The target, large ribosomal subunit protein bL17 from the Wolbachia of Brugia malayi: MKHKIKKRKLSRCTEHRLSMLKNLSISLINHEQIITTLPKAKELRPYVEKFITIAKNKNTLHGRRLLLSRLHNNKLVVDKLLNVLASRYQGCKGGYSRVMKFSTRKGDCASMAVIELVNRDVTAKGKVCDKNKEKNEVATKS

The starting binder, an antibody Fv: VH: QVQLVQSGAEVKKPGASVKVSCKAFGYTFTSHAIHWVRQAPGQGLEWVGWIIPEEDITNYAQKFQGRVTMTRDTSISTAYMELSRLRSDDTAVYYCARARGYFSPFDIWGQGTMVTVSS VL: DIQMTQSPSSVSASVGDRVTIACRASESISNYLNWYQQRPGKAPQLLIYAASRLQSGVPSRFSGSGSGTDFTLTINSLQPEDFATYYCQQDWSLPLTFGGGTKLEIK

Backbone model:
């Protein structure tokens, strides 16, 4: 039955796509700037902005639970959303990220893009949310 | 000590090419983009282009497209800018600069390389 | 391309003066605006990033403000070492573009 086979394939493709978007969202929230392919960046942008909107509007225990369930229970990422990003974008309605397309001289490379948070913390290069580590990096950055 | 050290001054004739090197010290070379910025004598700053060393991804200002090539050698932490078909209005100091990320501010600059194009 | 317009192109001031330099973008760039200082014969140095954030090691007499299209660099109580050329630069989109510069000269 074509109908049954197509239904199952579409469901599995949707699950893989959602897992990819969750992983990219975690990376973007942690680093605040990442490189990926242009199609992935365009799809990620509305997806990750939804989490920022949730963090702004539902900065409560219920909102924390919702974000944890959608982000692989990643406590560090969810705490950053609620404690840092929600206040950073409190005066904004959308537009928390930007995508910038670029190309290479190598003709065989896929279209690439940078996606980053607007007003990003330029020191967020792979930092774990560790107060002692964060202090040391801020103190020694020049 | 974090620094960028560029190759020495060059004098070229019109139509020639020049290749300027930029060696990085004191940081992980592949973790930061390298930009090239030039300054003609008595003039302002002009962005030429950039390279992301880890990905070997480049982008050039349209003015230089087809004449500039940016490369790197990650084994010696060195970026290169080659400008071909030189004209007298290419006479400038050429800087390499480290971005904190890809488009973030230029927090470390090389000392500059004077390229003089004259007959 | 985003054009960056600086004013004034030059200014004369005395040690101890307060100086303000303006920068305008041809379209909104949020806070993606950097300020650089270039002393004669030297490479530029980063002063301010993200419109208002002071680079490590830069004296607190420097400050930046603005967002969108209009930005200012302010130098409180000028020191002899502050006589230089100042450039704004947007990093909102490629190509990256600089203002024309503001030369700050001793009176």
């Amino acid at each position: 039955m074509k109908h049954k086979i197509k239904k199952r394939k579409l469901s599995r493709c949707t699950e893989h796509r959602l897992s990819m978007l969750k992983n990219l969202s975690i990376s973007l929230i942690n680093h605040e700037q990442i490189i990926t392919t242009l199609p992935k960046a365009k799809e990620l942008r509305p997806y990750v902005e939804k989490f920022i909107t949730i963090a702004k509007n539902k900065n409560t225990l219920h909102g924390r639970r919702l974000l944890l369930s959608r982000l692989h229970n990643n406590k560090l990422v969810v705490d950053k959303l609620l404690n840092v990003l929600a206040s950073r974008y409190q005066g904004c309605k959308g537009g928390y990220s930007r995508v910038m397309k670029f190309s290479t001289r190598k003709g065989d490379c896929a279209s690439m893009a940078v996606i980053e948070l607007v007003n990003r913390d330029v020191t967020a290069k792979g930092k774990v949310c560790d107060k002692n580590k964060e202090k040391n990096e801020v103190a020694t950055k020049s | 000590q974090v620094q960028l050290v560029q190759s020495g001054a060059e004098v070229k004739k019109p139509g020639a090419s020049v290749k300027v090197s930029c060696k990085a010290f004191g940081y992980t070379f592949t973790s930061h983009a390298i930009h090239w910025v030039r300054q003609a004598p008595g003039q302002g700053l002009e962005w030429v282009g950039w390279i992301i060393p880890e990905e070997d991804i480049t982008n050039y200002a349209q003015k230089f497209q087809g004449r500039v090539t940016m490369t790197r050698d990650t084994s010696i932490s060195t970026a290169y800018m080659e400008l071909s078909r030189l004209r007298s209005d290419d006479t400038a100091v050429y800087y390499c600069a480290r971005a904190r990320g890809y488009f973030s501010p230029f927090d470390i600059w090389g000392q500059g390389t004077m390229v003089t194009v004259s007959s | 391309d985003i054009q960056m317009t600086q004013s004034p192109s030059s200014v004369s001031a005395s040690v101890g003066d307060r100086v303000t330099i303006a920068c305008r973008a041809s379209e909104s760039i949020s806070n993606y605006l950097n300020w650089y200082q270039q002393r004669p014969g030297k490479a530029p140095q980063l002063l301010i990033y993200a419109a208002s954030r002071l680079q490590s090691g830069v004296p607190s007499r420097f400050s930046g403000s603005g967002s969108g299209t209009d930005f200012t660099l302010t130098i409180n109580s000028l020191q002899p070492e502050d006589f230089a050329t100042y450039y704004c630069q947007q990093d909102w989109s490629l190509p990256l573009t600089f203002g024309g510069g503001t030369k700050l000269e001793i009176k």

The target site combines strand residues Q33, I34, I35, R98, M100, F102, M112, V114 and E116 with loop residues S103 to R105, V118 to R120, V122 and K125. Binder residues are marked VH or VL and numbered sequentially along each chain. All structures and binding outcomes here are computed predictions, not measurements. Each mutant is compared with its parent, the best design so far.

VL S93, in CDR-L3, has no assignable contacts, because the starting design has no reliable pose. Is VL S93E a good or bad idea for predicted binding?

Result: A bad idea; predicted binding drops. The pose remains uncertain, so contacts cannot explain why.

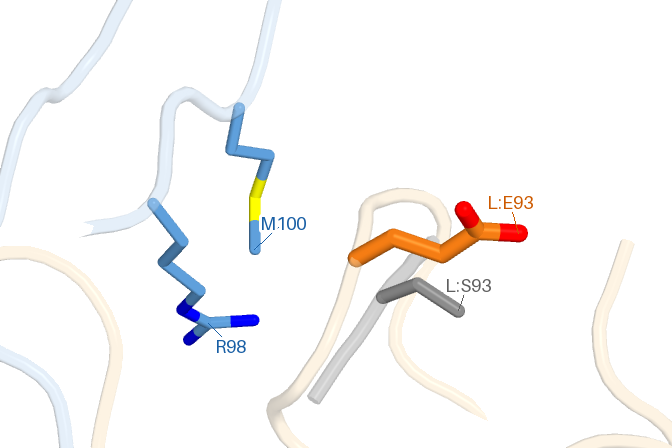
VL S93E beside target R98 and M100, with the old side chain gray, the new one orange and target residues blue. The close-ups each come from a single predicted structure, whose polar contacts are dashed; the text goes by what most predictions agree on, which may be fewer bonds.

Framework residue VL Y49 likewise has no known partner. Is VL Y49V predicted to bind more tightly or more loosely than the parent?

Result: Neither; predicted affinity roughly matches. With neither design reliably docked, this says little about the ring's role. The parent stays.

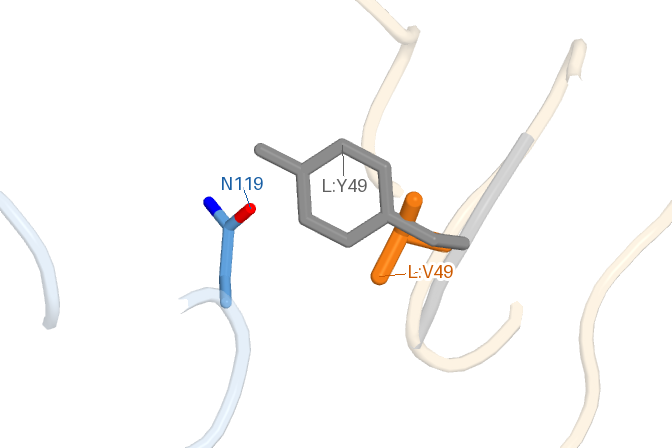
VL Y49V near target N119, with the parent laid onto the mutant's pose.

VH G101 lies in CDR-H3, its contacts also undetermined. Does VH G101E leave the target more firmly bound in the model?

Result: No, less firmly, by prediction. No trustworthy pose emerges to show why, though glutamate adds bulk and charge and restricts the backbone.

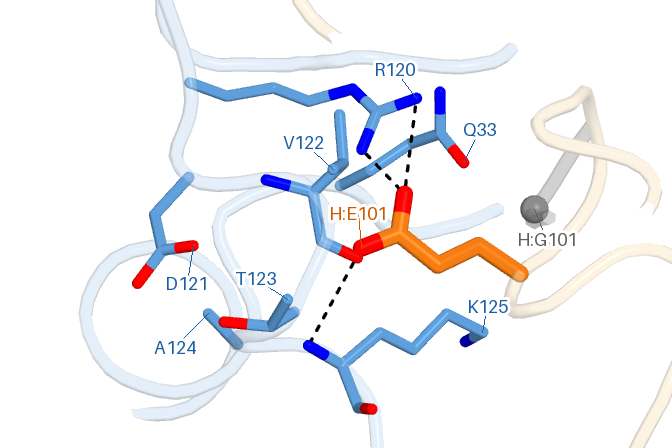
VH G101E with target Q33 and R120 through K125.

Its CDR-H3 neighbor VH R100 has no defined contacts either. Does VH R100A give better predicted affinity?

Result: Yes, far better predicted affinity, and this mutant becomes the parent. A credible pose appears, with the VH A100 backbone hydrogen bonding to target R120. The binder's arginine was probably repelled by target R120 and K125.

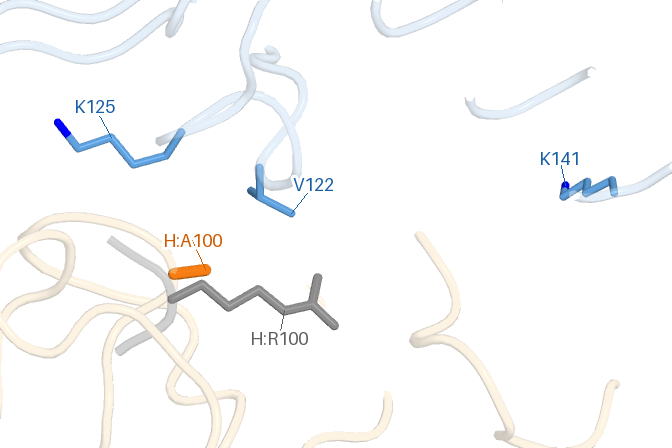
VH R100A with target V122, K125 and K141.

VH A100 holds target R120 through its backbone. Does VH A100Y reduce predicted affinity?

Result: No, predicted affinity stays about level, and alanine is kept. Tyrosine retains the bond and rests against target V122, but VH I52 loses target F102 and VH Y102 loses target K125. These changes may cancel. Since a large ring fits, arginine's problem was more likely charge than size.

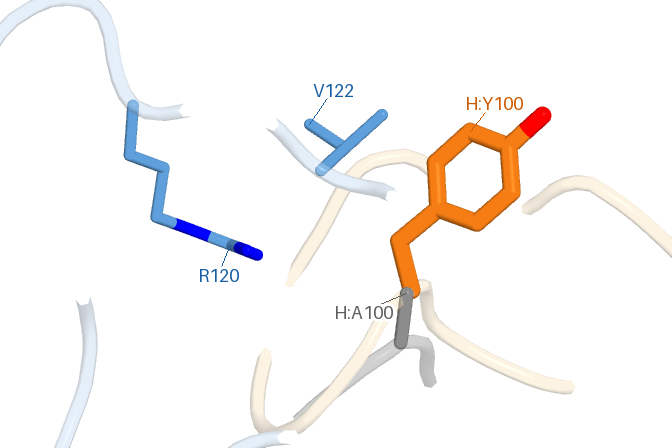
VH A100Y with target R120 and V122.

VL Y32, in CDR-L1, lies against target R98 and E116 and hydrogen bonds to both. Does VL Y32N improve modelled binding, or is it a liability?

Result: It is a predicted liability. Asparagine only grazes target R98, and VH I52 loses its contact with target F102. The short amide probably lacks the reach and flat surface to replace the ring.

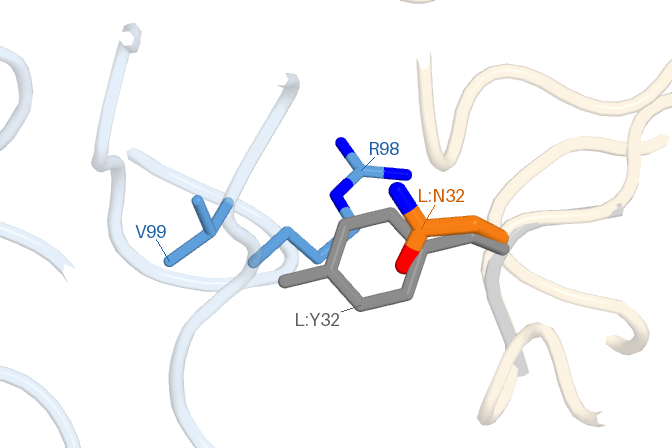
VL Y32N near target R98 and V99, with the parent laid onto the mutant's pose.

VL W92, in CDR-L3, leans on target R98 and hydrogen bonds to it through the backbone. Is VL W92F good or bad for predicted binding?

Result: Neither, really; predicted binding holds steady, and tryptophan stays. The backbone bond survives, while packing is lost here and between VL Y32 and target E116. That bond may matter more than ring size.

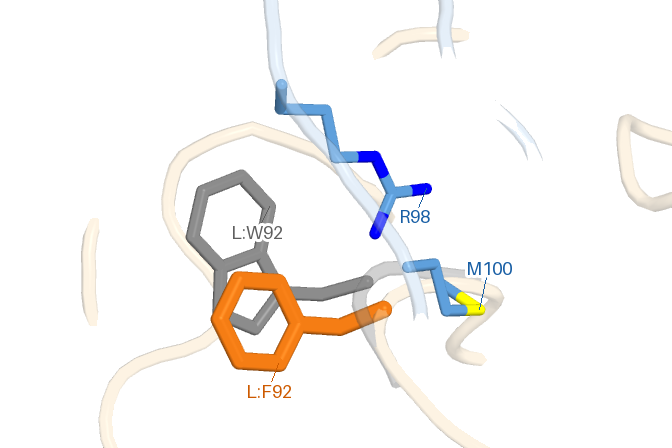
VL W92F with target R98 and M100.

VL Y32 engages target R98 and E116, VL Y49 now rests on target V122, and VL R53 in CDR-L2 hydrogen bonds to the backbone of target N119 and R120. Is VL Y32G + VL Y49V + VL R53N a tighter or looser binder in the model?

Result: Far looser, as modelled, with no dependable pose left. Stripping two rings and a hydrogen bond donor probably removes too much support at once, but this mutant cannot apportion the blame.

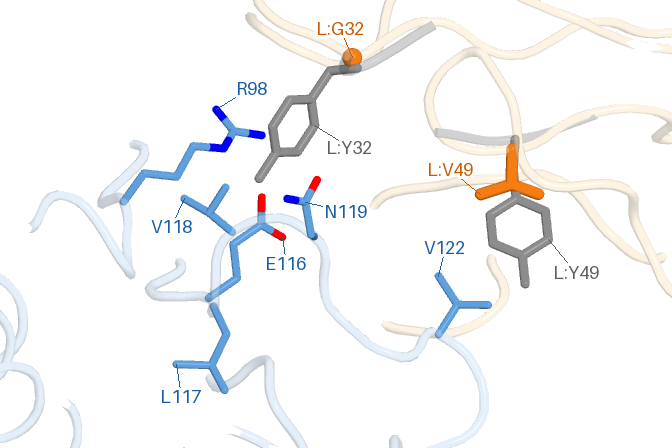
VL Y32G + VL Y49V laid onto the parent's pose, with target R98, E116 through N119 and V122.

In the current parent, VH G101 just brushes target Q33 and K125. Is the target expected to be held more firmly with VH G101S?

Result: No, far less firmly, by prediction, and the pose becomes uncertain. Serine and glutamate both fare poorly here, suggesting that the loop needs glycine's backbone freedom or has no room for a side chain.

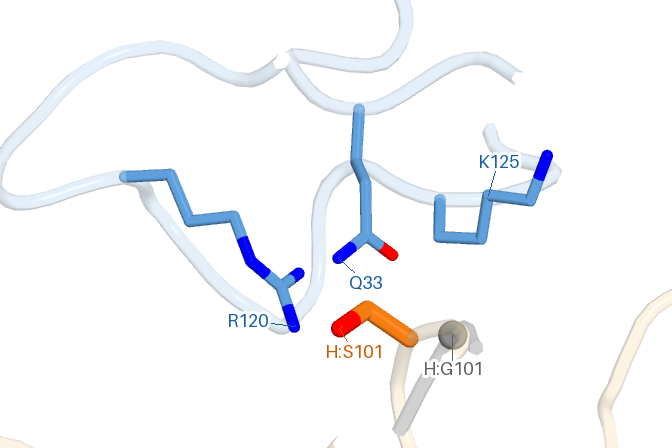
VH G101S laid onto the parent's pose, with target Q33, R120 and K125.

VL L94, in CDR-L3, makes slight contact with target M100 and F102. Does VL L94P give better computed affinity than the parent has?

Result: No, computed affinity is about equal, and leucine stays. Proline skims target K101 and F102, while VL Y32 loses its hydrogen bond to target R98. One light nonpolar contact seems to serve as well as another.

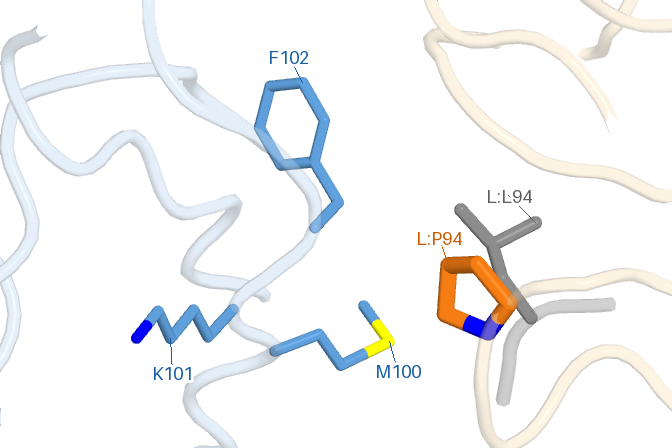
VL L94P with target M100, K101 and F102.

VL R53 hydrogen bonds to the target backbone at N119 and R120. Does VL R53N alone reduce predicted affinity?

Result: No, predicted affinity is much the same, and the parent stays. Asparagine makes no lasting target contact, so those bonds appear dispensable, perhaps because water replaces them. The earlier triple mutant's loss therefore more likely involves its missing tyrosines.

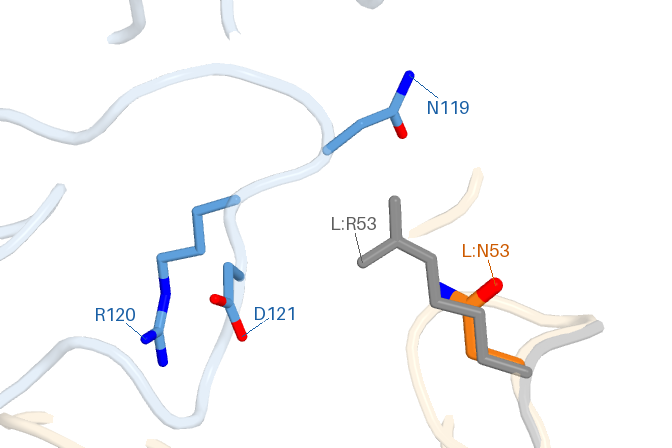
VL R53N with target N119, R120 and D121.

VH E55, in CDR-H2, sits just within reach of target I35, R105 and M112. Is VH E55I an improvement or a liability for predicted binding?

Result: It improves predicted binding and is carried forward. Isoleucine only brushes target I35, so new contacts hardly explain the gain. Removing a charge beside a hydrophobic patch may lower the cost of shedding water.

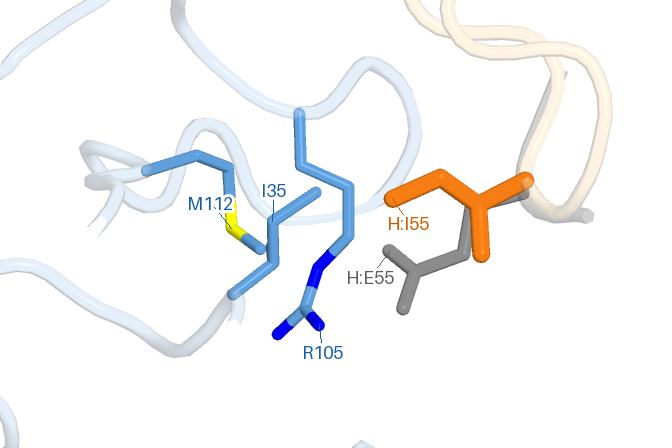
VH E55I with target I35, R105 and M112.

In this parent, VH I55 grazes target I35, VL Y32 lies on target R98 and hydrogen bonds to target E116, and VL R53 bonds to the backbone of target N119 and R120. Is VH I55M + VL Y32N + VL R53L a good or bad idea for modelled binding?

Result: A bad idea; modelled binding drops, and the pose changes. VH M55 lightly touches target K135, VL N32 hydrogen bonds to the backbone of target V99, and VL L53 meets target V118. VL Y32N is a plausible cause, having hurt alone, though the other substitutions may contribute.

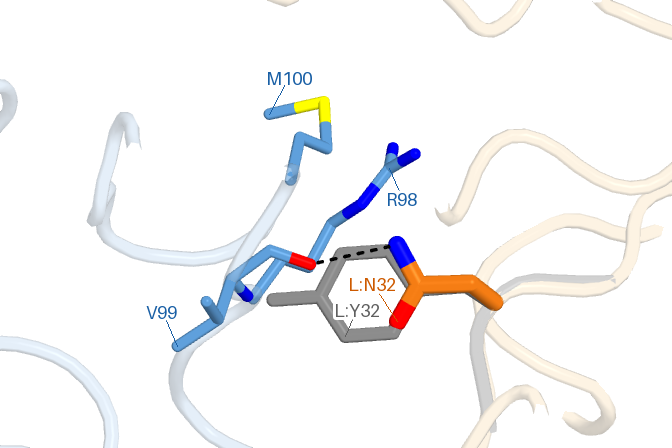
VL Y32N near target R98, V99 and M100, with the parent laid onto the mutant's pose.

In CDR-H3, VH A100 keeps its backbone bond to target R120 and now contacts target V122, while VH F103 rests on target M100. The backbone of VL D91, in CDR-L3, hydrogen bonds to target R98. Is VH A100L + VH F103I + VL D91Y predicted to bind more tightly or more loosely?

Result: More tightly, by prediction, and all three are kept. VH L100 preserves alanine's contacts, and VH I103 nestles against both target M100 and V114. VL Y91 loses the backbone bond and only skims target R98 and M100. The hydrogen bond from VH N59 shifts along the target backbone from F102 to S103. A closer hydrophobic fit may explain the gain, but no single substitution can be credited.

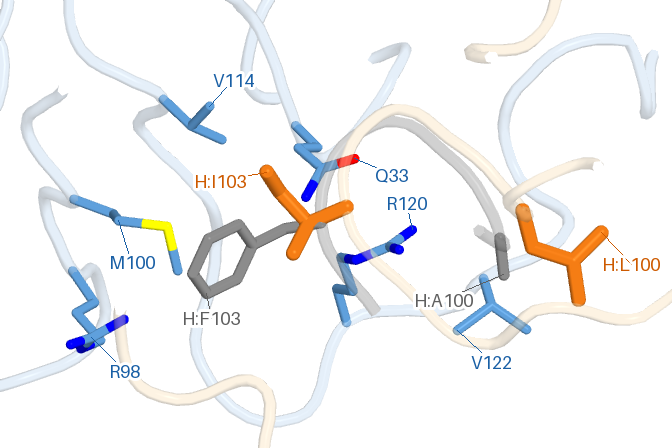
VH A100L + VH F103I with target Q33, R98, M100, V114, R120 and V122.

The best design overall carries VH E55I + VH R100L + VH F103I + VL D91Y. It has a confidently modelled interface and is predicted to bind far better than the start.

Its sequence: VH: QVQLVQSGAEVKKPGASVKVSCKAFGYTFTSHAIHWVRQAPGQGLEWVGWIIPEIDITNYAQKFQGRVTMTRDTSISTAYMELSRLRSDDTAVYYCARALGYISPFDIWGQGTMVTVSS VL: DIQMTQSPSSVSASVGDRVTIACRASESISNYLNWYQQRPGKAPQLLIYAASRLQSGVPSRFSGSGSGTDFTLTINSLQPEDFATYYCQQYWSLPLTFGGGTKLEIK

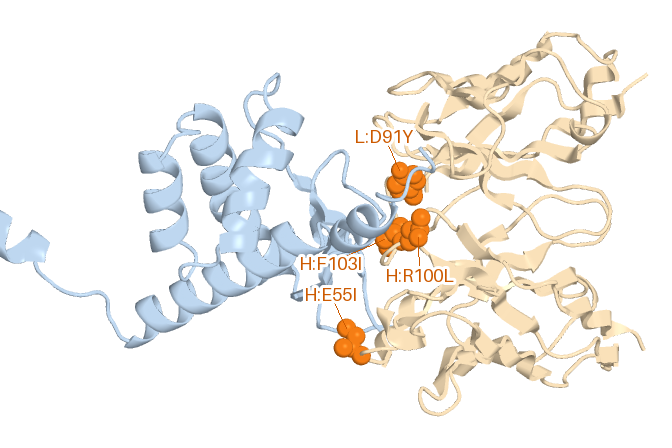
The whole final complex, target pale blue and binder pale orange, with side chains that differ from the start as orange spheres.

The predictions favor a binder that covers the target's hydrophobic strands with nonpolar side chains. VH W50, VH I52 and VH I57 together cover target I35, F102 and M112, while VH I103 and VL L94 meet at target M100. VH Y102 lies along target Q33 to I35 and hydrogen bonds to target K125. At VH 55, isoleucine is preferred to glutamate.

Around that patch, the models favor backbone hydrogen bonds to the target's arginines: VH L100 and VH S104 to R120, and VL W92 to R98. They also favor an uncharged residue at VH 100, which joins VL Y49 against target V122, glycine at VH 101, and tyrosine at VL 32 to span target R98 and E116. VL 53, VL 92 and VL 94 each tolerate the single substitution tried. For predicted affinity, avoid arginine at VH 100, a side chain at VH 101 and a small residue at VL 32. Glutamate at VL 93 is also disfavored, though that evidence comes from designs without a settled pose.